Designing a minibinder against a Csx3 family protein

The binder covers a surface of the target, a CRISPR-associated protein of the Csx3 family, made mostly of loops and the strands beside them. This surface offers proline and phenylalanine rings to pack against, polar groups for hydrogen bonds, and a few charges. All structures and outcomes here are model predictions, untested by experiment.

Target sequence: MTTYKIELEGDVMKVNFGEPAQNDQIVRDVAARLEEMTETGELKGGVLLKINGPASLPVACVLTHKVAHIYGAISVFDPKIGKYVICITHNPAYKVGDLID

Starting binder, 94 residues: SFERSRKALKEAKKAVKGLGPNDVDKVLAMLAVFKQYFPEEEQIAKQLEEYANEGKYLQGVMYLDVVLPYFDPEEQPMRKFMKKVFEKMAKLNQ

This is the structural model for those sequences.
């Protein structure tokens, strides 16, 4: 039914592939899902977001674009390093490239 | 390393010998080999186990496609083999 799954648990946004699809459909579904989460108040912002799960480059772009302005910093889990990497920051406590748990 | 990846691949091939459409246990055995040799990649193993247990084999292929670029060429043969196993299971269960 849906091509991409997004679940927010505290400061962790867990993401995963849903029904198989090409990236154009997945990007459309991600944009719609994030808008829905904003409208329902589920996606409120905060100090730091930790995004964990698989994303192609186009999907990662749409995810981060939607959340970048409502969180103080955005981090993404690197499955080889095994830690979150700060990718976007508006908060002097975090620098781009910082590794956090 | 090259040697760790080679040993893991050999054991993984043994684990999935004779793979049929209902052999999720063989896929899980292959993933156990992966966890044994690459314990630092726990989240990769857990995600693939979840896909296998849910019959989401195409999602496992998509996942490995986005993960492979993180690894050096000498590390990729085991992960490419795991992708082939998920592809085969997807085809067997279509």
């Amino acid at each position: 039914m849906t091509t991409y799954k997004i679940e927010l648990e505290g400061d962790v946004m867990k993401v995963n592939f849903g029904e198989p699809a090409q990236n154009d459909q997945i990007v459309r579904d991600v944009a719609a899902r994030l808008e829905e989460m904003t409208e329902t108040g589920e996606l409120k912002g905060g100090v730091l977001l930790k995004i964990n799960g698989p994303a192609s480059l186009p999907v990662a772009c749409v995810l981060t674009h939607k959340v970048a302005h409502i969180y103080g910093a955005i981090s993404v889990f690197d499955p080889k390093i095994g830690k979150y990497v700060i990718c976007i920051t508006h908060n002097p406590a975090y620098k781009v490239g910082d590794l956090i748990d | 390393s090259f040697e760790r990846s080679r040993k893991a691949l050999k054991e993984a091939k043994k684990a999935v010998k004779g793979l049929g459409p209902n052999d999720v246990d063989k896929v899980l055995a292959m993933l156990a080999v992966f966890k044994q040799y690459f314990p630092e990649e726990e989240q990769i193993a857990k995600q693939l186990e979840e896909y296998a247990n849910e019959g989401k084999y195409l999602q496992g292929v998509m996942y490995l496609d986005v993960v492979l670029p993180y690894f050096d060429p000498e590390e990729q043969p085991m992960r490419k083999f795991m992708k082939k196993v998920f592809e085969k299971m997807a085809k067997l269960n279509q």

The binder initially makes most of its contacts through helices 3 and 4. Helix 3 reaches target N16, N52, F77 and P79, while helix 4 runs from target F17 and P20, past P54, A55 and S56, to D78 and P79. Each design is compared with the baseline, the best binder so far, and every change is made in the binder.

1. Engineered into the starting binder, L58W is predicted to loosen binding. Leucine in helix 4 packs against target P20, and so does tryptophan. The larger ring finds no new partner, though the contacts alone do not explain why it does worse. The baseline keeps L58.

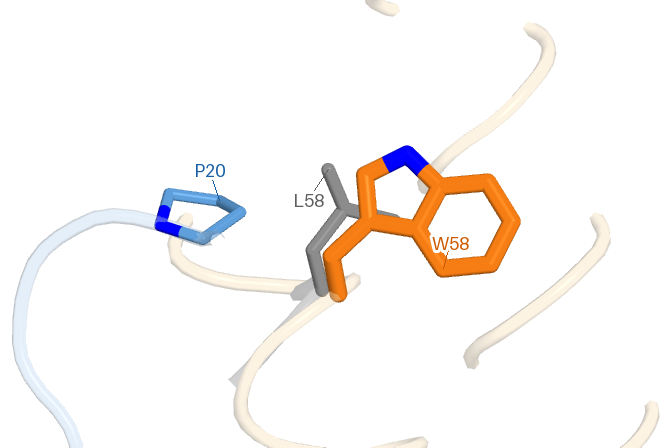
L58W beside target P20, with the old side chain in gray, the new one in orange and target residues in blue. These views use one predicted model apiece and draw its polar contacts as dashes; the description keeps to bonds found in a majority of the models.

2. Together, I44L, Q47W and Y70F severely compromise predicted affinity. In helix 3, L44 loses isoleucine's contact with target P79, and W47 trades a hydrogen bond to target N16 for packing on N16, G53 and P54. F70 keeps tyrosine's contacts with target D78 and P79. Elsewhere, binder V67 gains P79, while binder Q43 loses its hydrogen bond to N52. The helix 3 losses are plausible causes, but the changes cannot be separated. None is kept.

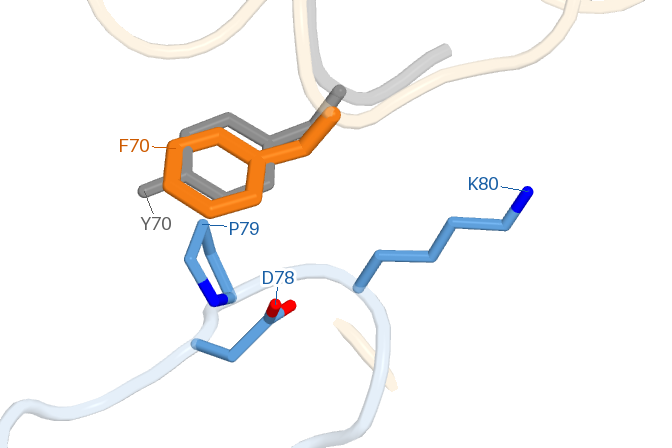
Y70F with target D78, P79 and K80.

3. M62L appears to impair binding in the model. Both side chains pack from helix 4 against target F17, so the contacts show no obvious cause. Flexible, unbranched methionine may fit against the aromatic ring better than branched leucine. M62 stays.

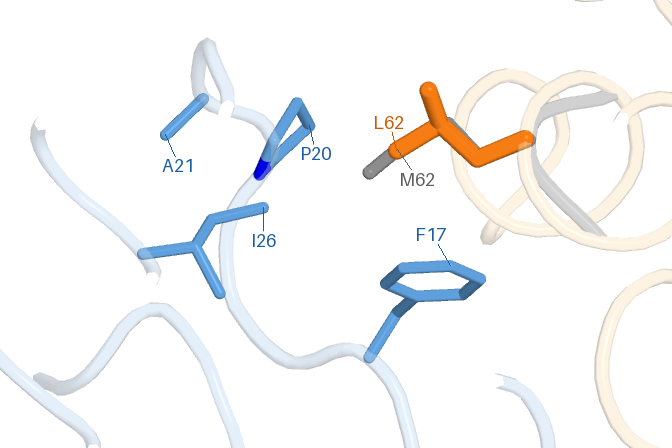
M62L with target F17, P20, A21 and I26.

4. Introduced into the baseline, Q43F tightens predicted binding. Glutamine in helix 3 hydrogen-bonds to target N52 and packs on F77. Phenylalanine gives up the bond but covers F77, P79 and G82, and burying this largely nonpolar patch probably repays the loss. Binder E40 and E41 also come to rest on target K80, with E41 forming a salt bridge, while binder V66 leaves P54 and F71 leaves K80. This design becomes the baseline.

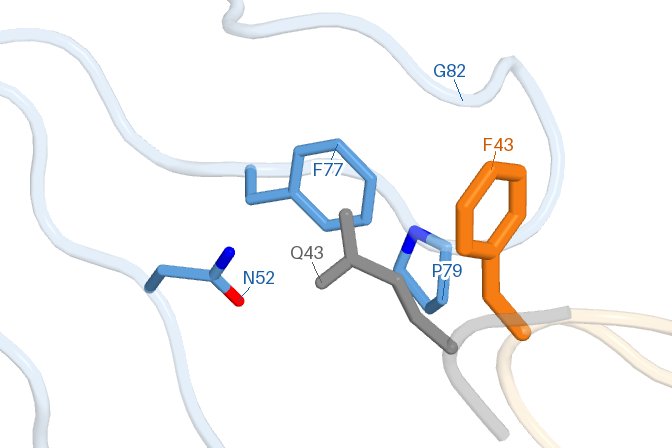
Q43F with target N52, F77, P79 and G82.

5. The combination of L9I, E41L and F43Y boosts predicted affinity. Position 9, in helix 1, has no steady target contact before or after. In the loop, L41 gives up glutamate's salt bridge but still packs on target K80, whose long hydrocarbon stem can suit a nonpolar neighbor. Y43 retains the contacts with target F77, P79 and G82, and binder E40 stops packing on K80. No single change can take the credit, and all three enter the baseline.

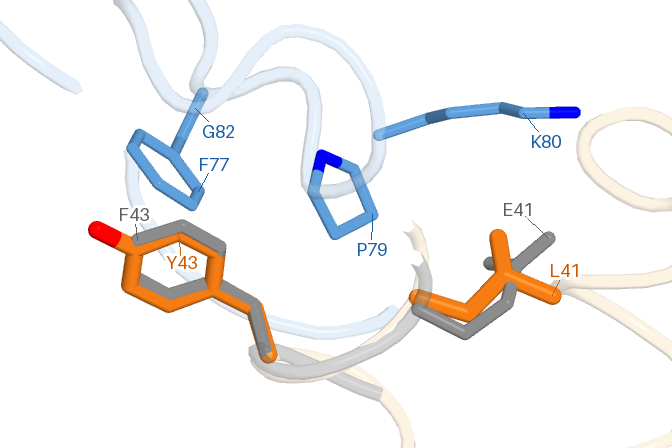
F43Y and E41L with target F77, P79, K80 and G82.

6. L41F appears to leave modelled binding about the same. Phenylalanine packs on target K80 just as leucine does, suggesting that either nonpolar shape can cover the lysine and that extra size adds little. The baseline retains L41.

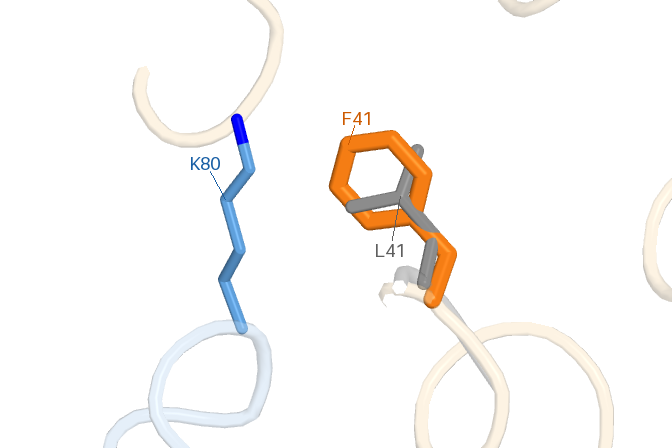
L41F beside target K80.

7. Built into the baseline, E75M is predicted to preserve binding. Glutamate in helix 5 forms a salt bridge with target K80, whereas methionine only grazes it. Charge pairs near solvent often contribute little, because water satisfies both partners when they are apart, and that may apply here. With no clear gain, E75 stays.

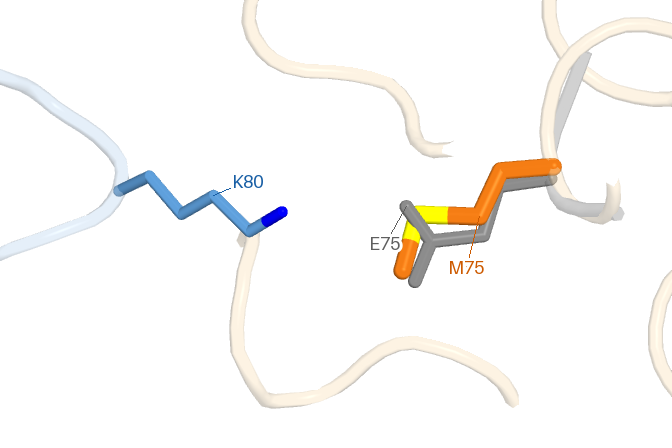
E75M beside target K80.

8. Q47R, Y51W and E75R together sharply reduce predicted affinity. Q47 only brushes target N16 and P54 in this baseline, and arginine spreads similarly faint contacts over more residues. W51 packs on target N16 and F17 but loses tyrosine's hydrogen bond to N16. R75 loses the salt bridge with target K80, and binder Y70 loses a backbone hydrogen bond to that lysine. Design 7 suggests that losing the bridge is not enough to explain this, though reversing the charge could cost more. All three are discarded.

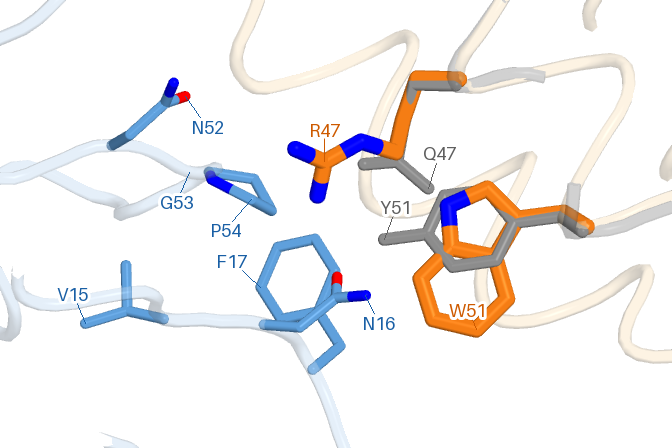
Y51W and Q47R with target V15, N16, F17, N52, G53 and P54.

9. V66M appears to weaken binding in the model. Valine in helix 4 packs on target F17, A55 and S56. Methionine keeps the last two but exchanges F17 for P54. A compact side chain may fit this spot better, reaching the phenylalanine where a longer one is pushed aside. V66 remains.

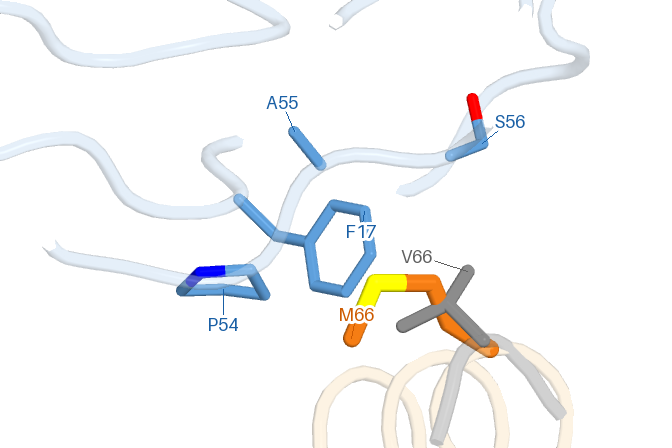
V66M with target F17, P54, A55 and S56.

10. Placed in the baseline, Y70L leaves predicted binding essentially unchanged. Leucine loses tyrosine's contact with target D78, but still packs on P79 and K80 and keeps the backbone hydrogen bond to K80. This helix 4 position seems to need nonpolar bulk more than an aromatic ring or a hydroxyl. Y70 is retained.

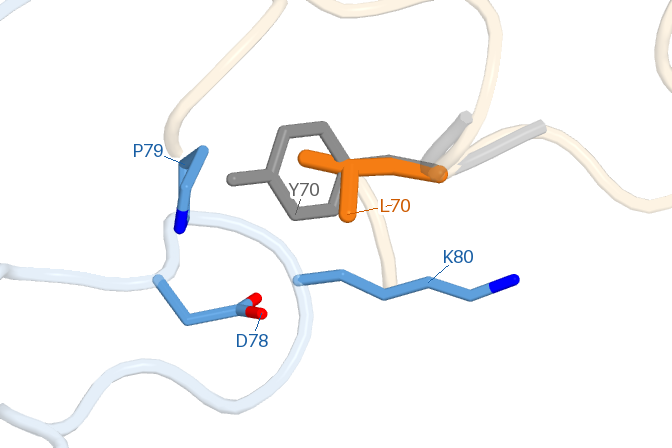
Y70L with target D78, P79 and K80.

11. The set Y43F, Q47M and E75L badly compromises predicted affinity. F43 now lies on target P79 and K80, away from F77 and G82, and neither M47 nor L75 holds a steady contact. Binder L41, I44 and M62 also lose K80, P79 and P20, respectively, suggesting a shift of the whole binder. Phenylalanine served well at 43 in design 4, and methionine was tolerated at 75, so suspicion falls on Q47M or the combination, without proof. The baseline stands.

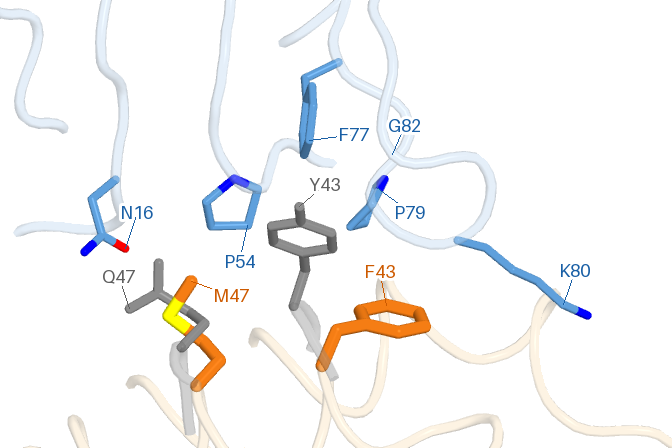
Y43F and Q47M with target N16, P54, F77, P79, K80 and G82.

12. E40Y, Y51R and Q59M together appear to impair modelled binding severely. Loop position 40 is marginal with either residue. R51 loses tyrosine's packing and hydrogen bond at target N16. In helix 4, Q59 packs on target F17 and P20 and bonds to the G18 backbone, whereas M59 only skims F17. Binder V66 gains P54, but Y43 loses G82 and M62 loses P20. Removing two neighboring hydrogen bonds probably contributes, and none of the changes is kept.

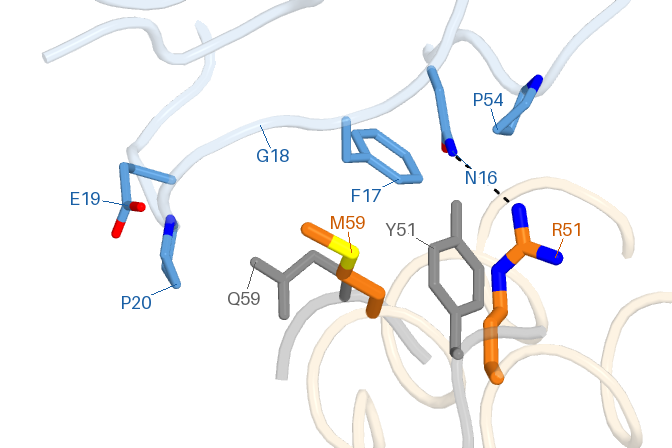
Q59M and Y51R with target N16, F17, G18, E19, P20 and P54.

13. Engineered into the baseline alone, Q59M loosens predicted binding. Methionine packs on target F17 and G18, but loses P20 and cannot replace the glutamine amide's hydrogen bond to the G18 backbone. That polar link probably helps position helix 4. The drop is smaller than in design 12, implying that the other changes there added to the cost. Q59 stays.

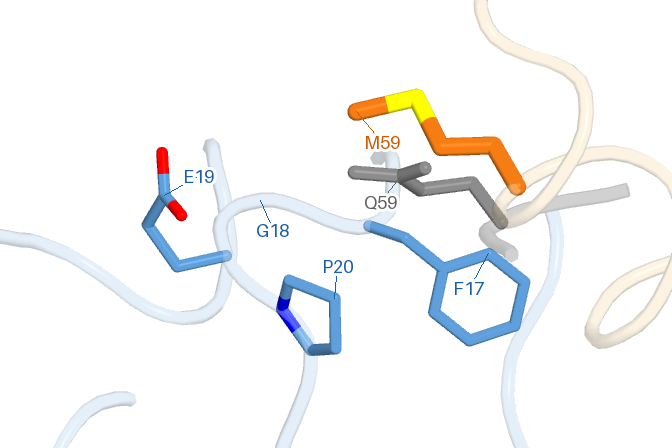
Q59M with target F17, G18, E19 and P20.

14. I44E greatly reduces predicted affinity. Isoleucine in helix 3 packs on target P79, which glutamate hardly reaches. A carboxylate is a poor partner for a nonpolar proline ring, and the disturbance seems to spread: binder L41 loses K80, Y43 loses G82 and M62 loses P20. A new hydrogen bond from binder Y43 to target N52 does not compensate. I44 is kept.

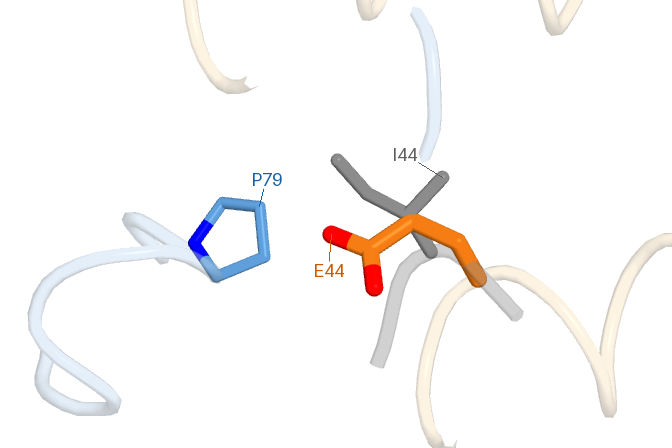
I44E beside target P79.

15. K10E, Y43Q and V66D together appear to weaken binding greatly in the model. Position 10, in helix 1, has no steady target contact either way. Q43 keeps target F77 and P79 but loses G82. D66 hydrogen-bonds to the backbone of target S56 and still packs on A55 and S56, yet both it and binder Q59 lose F17. Removing the ring at 43 and placing a charge in valine's niche could each be costly. The baseline is unchanged.

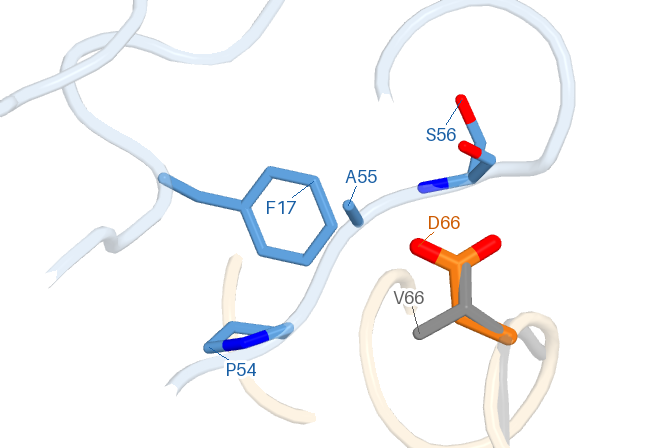
V66D with target F17, P54, A55 and S56.

16. Introduced together, M62Q, V66A and Y70D drastically loosen predicted binding. The model cannot place this binder with confidence, so its new contacts are unknown. The original residues form a stripe along helix 4 that covers target F17, P20, A55, S56 and D78 through K80. Making that stripe smaller and more polar plausibly removes much of its grip, though no one change can be blamed. All are dropped.

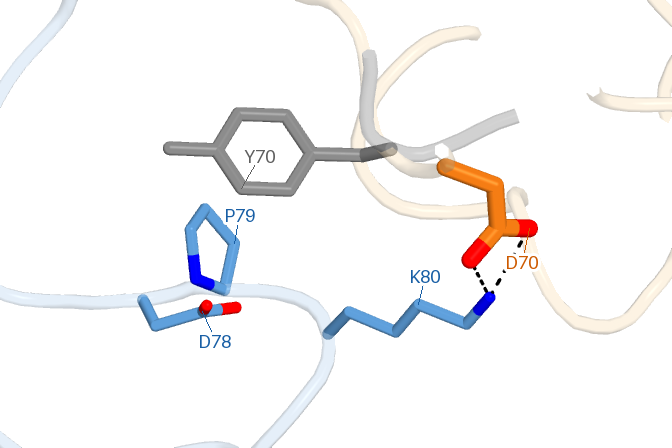
Y70D with target D78, P79 and K80.

17. D72E is predicted to spare affinity. Aspartate in the loop after helix 4 forms a salt bridge with target K80, and so does glutamate. The flexible lysine can probably accommodate either length. D72 remains in the baseline.

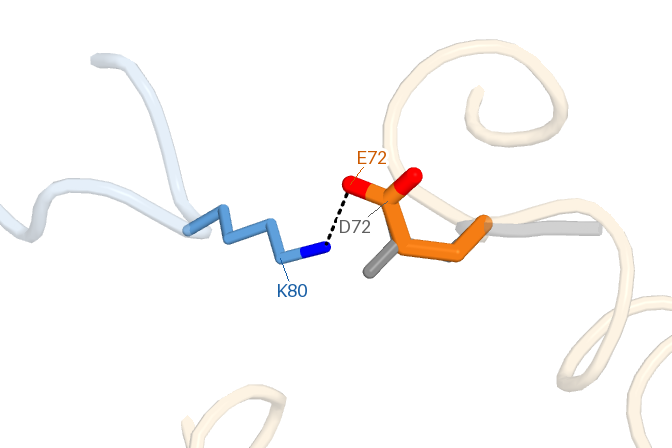
D72E beside target K80.

18. E40A, M62N and V66Y together appear to impair predicted binding severely. Position 40 stays at the fringe of target P79 and K80. The shorter, polar N62 keeps target F17 but loses P20, while bulky Y66 packs on P54 and A55 and loses F17 and S56. This agrees with the preferences for methionine and valine in designs 3 and 9, although the cost cannot be divided among the changes. None is carried forward.

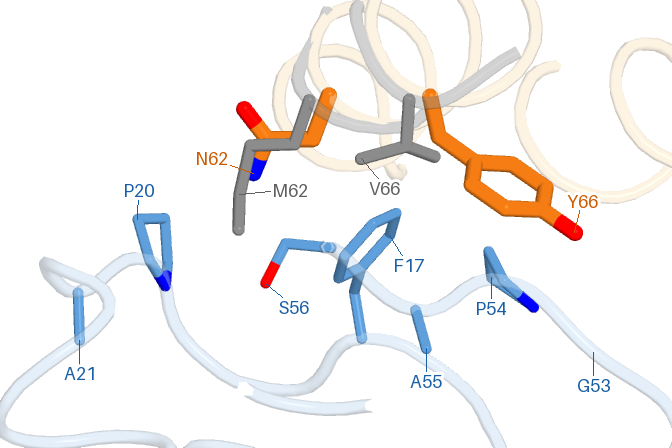
V66Y and M62N with target F17, P20, A21, G53, P54, A55 and S56.

The best binder overall is design 5, which differs from the start by L9I, E41L and Q43Y. It is predicted to bind far better than the starting binder, and the model is confident of its interface.

Final sequence: SFERSRKAIKEAKKAVKGLGPNDVDKVLAMLAVFKQYFPELEYIAKQLEEYANEGKYLQGVMYLDVVLPYFDPEEQPMRKFMKKVFEKMAKLNQ

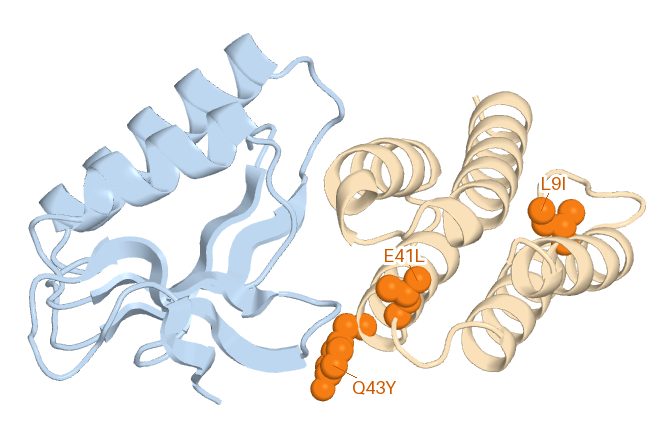
The final complex, with the target in pale blue, the binder in pale orange and the side chains that differ from the start as orange spheres.

The predictions favor nonpolar packing on two parts of this target. Over target F77, P79 and G82, they favor an aromatic ring at binder position 43, with isoleucine at 44 against P79. Around target F17, P20, A55 and S56, they favor leucine at 58, methionine at 62 and a compact valine at 66. Fit seems to matter as much as hydrophobicity, since each nonpolar substitute tried alone at those three positions does worse.

Among the polar contacts, the best supported is binder Q59 bonding to the backbone of target G18. Binder Y51, bonded to target N16, and Q47 also look worth keeping, although they are only ever changed alongside other residues.

The surroundings of target K80 are more forgiving in the model, accepting leucine or phenylalanine at binder position 41, tyrosine or leucine at 70, either acid at 72, and glutamate or methionine at 75. The predictions argue against a charge at 44, extra bulk at 58 or 66, and the loss of the amide at 59, and, less directly, against making the packing face of helix 4 more polar.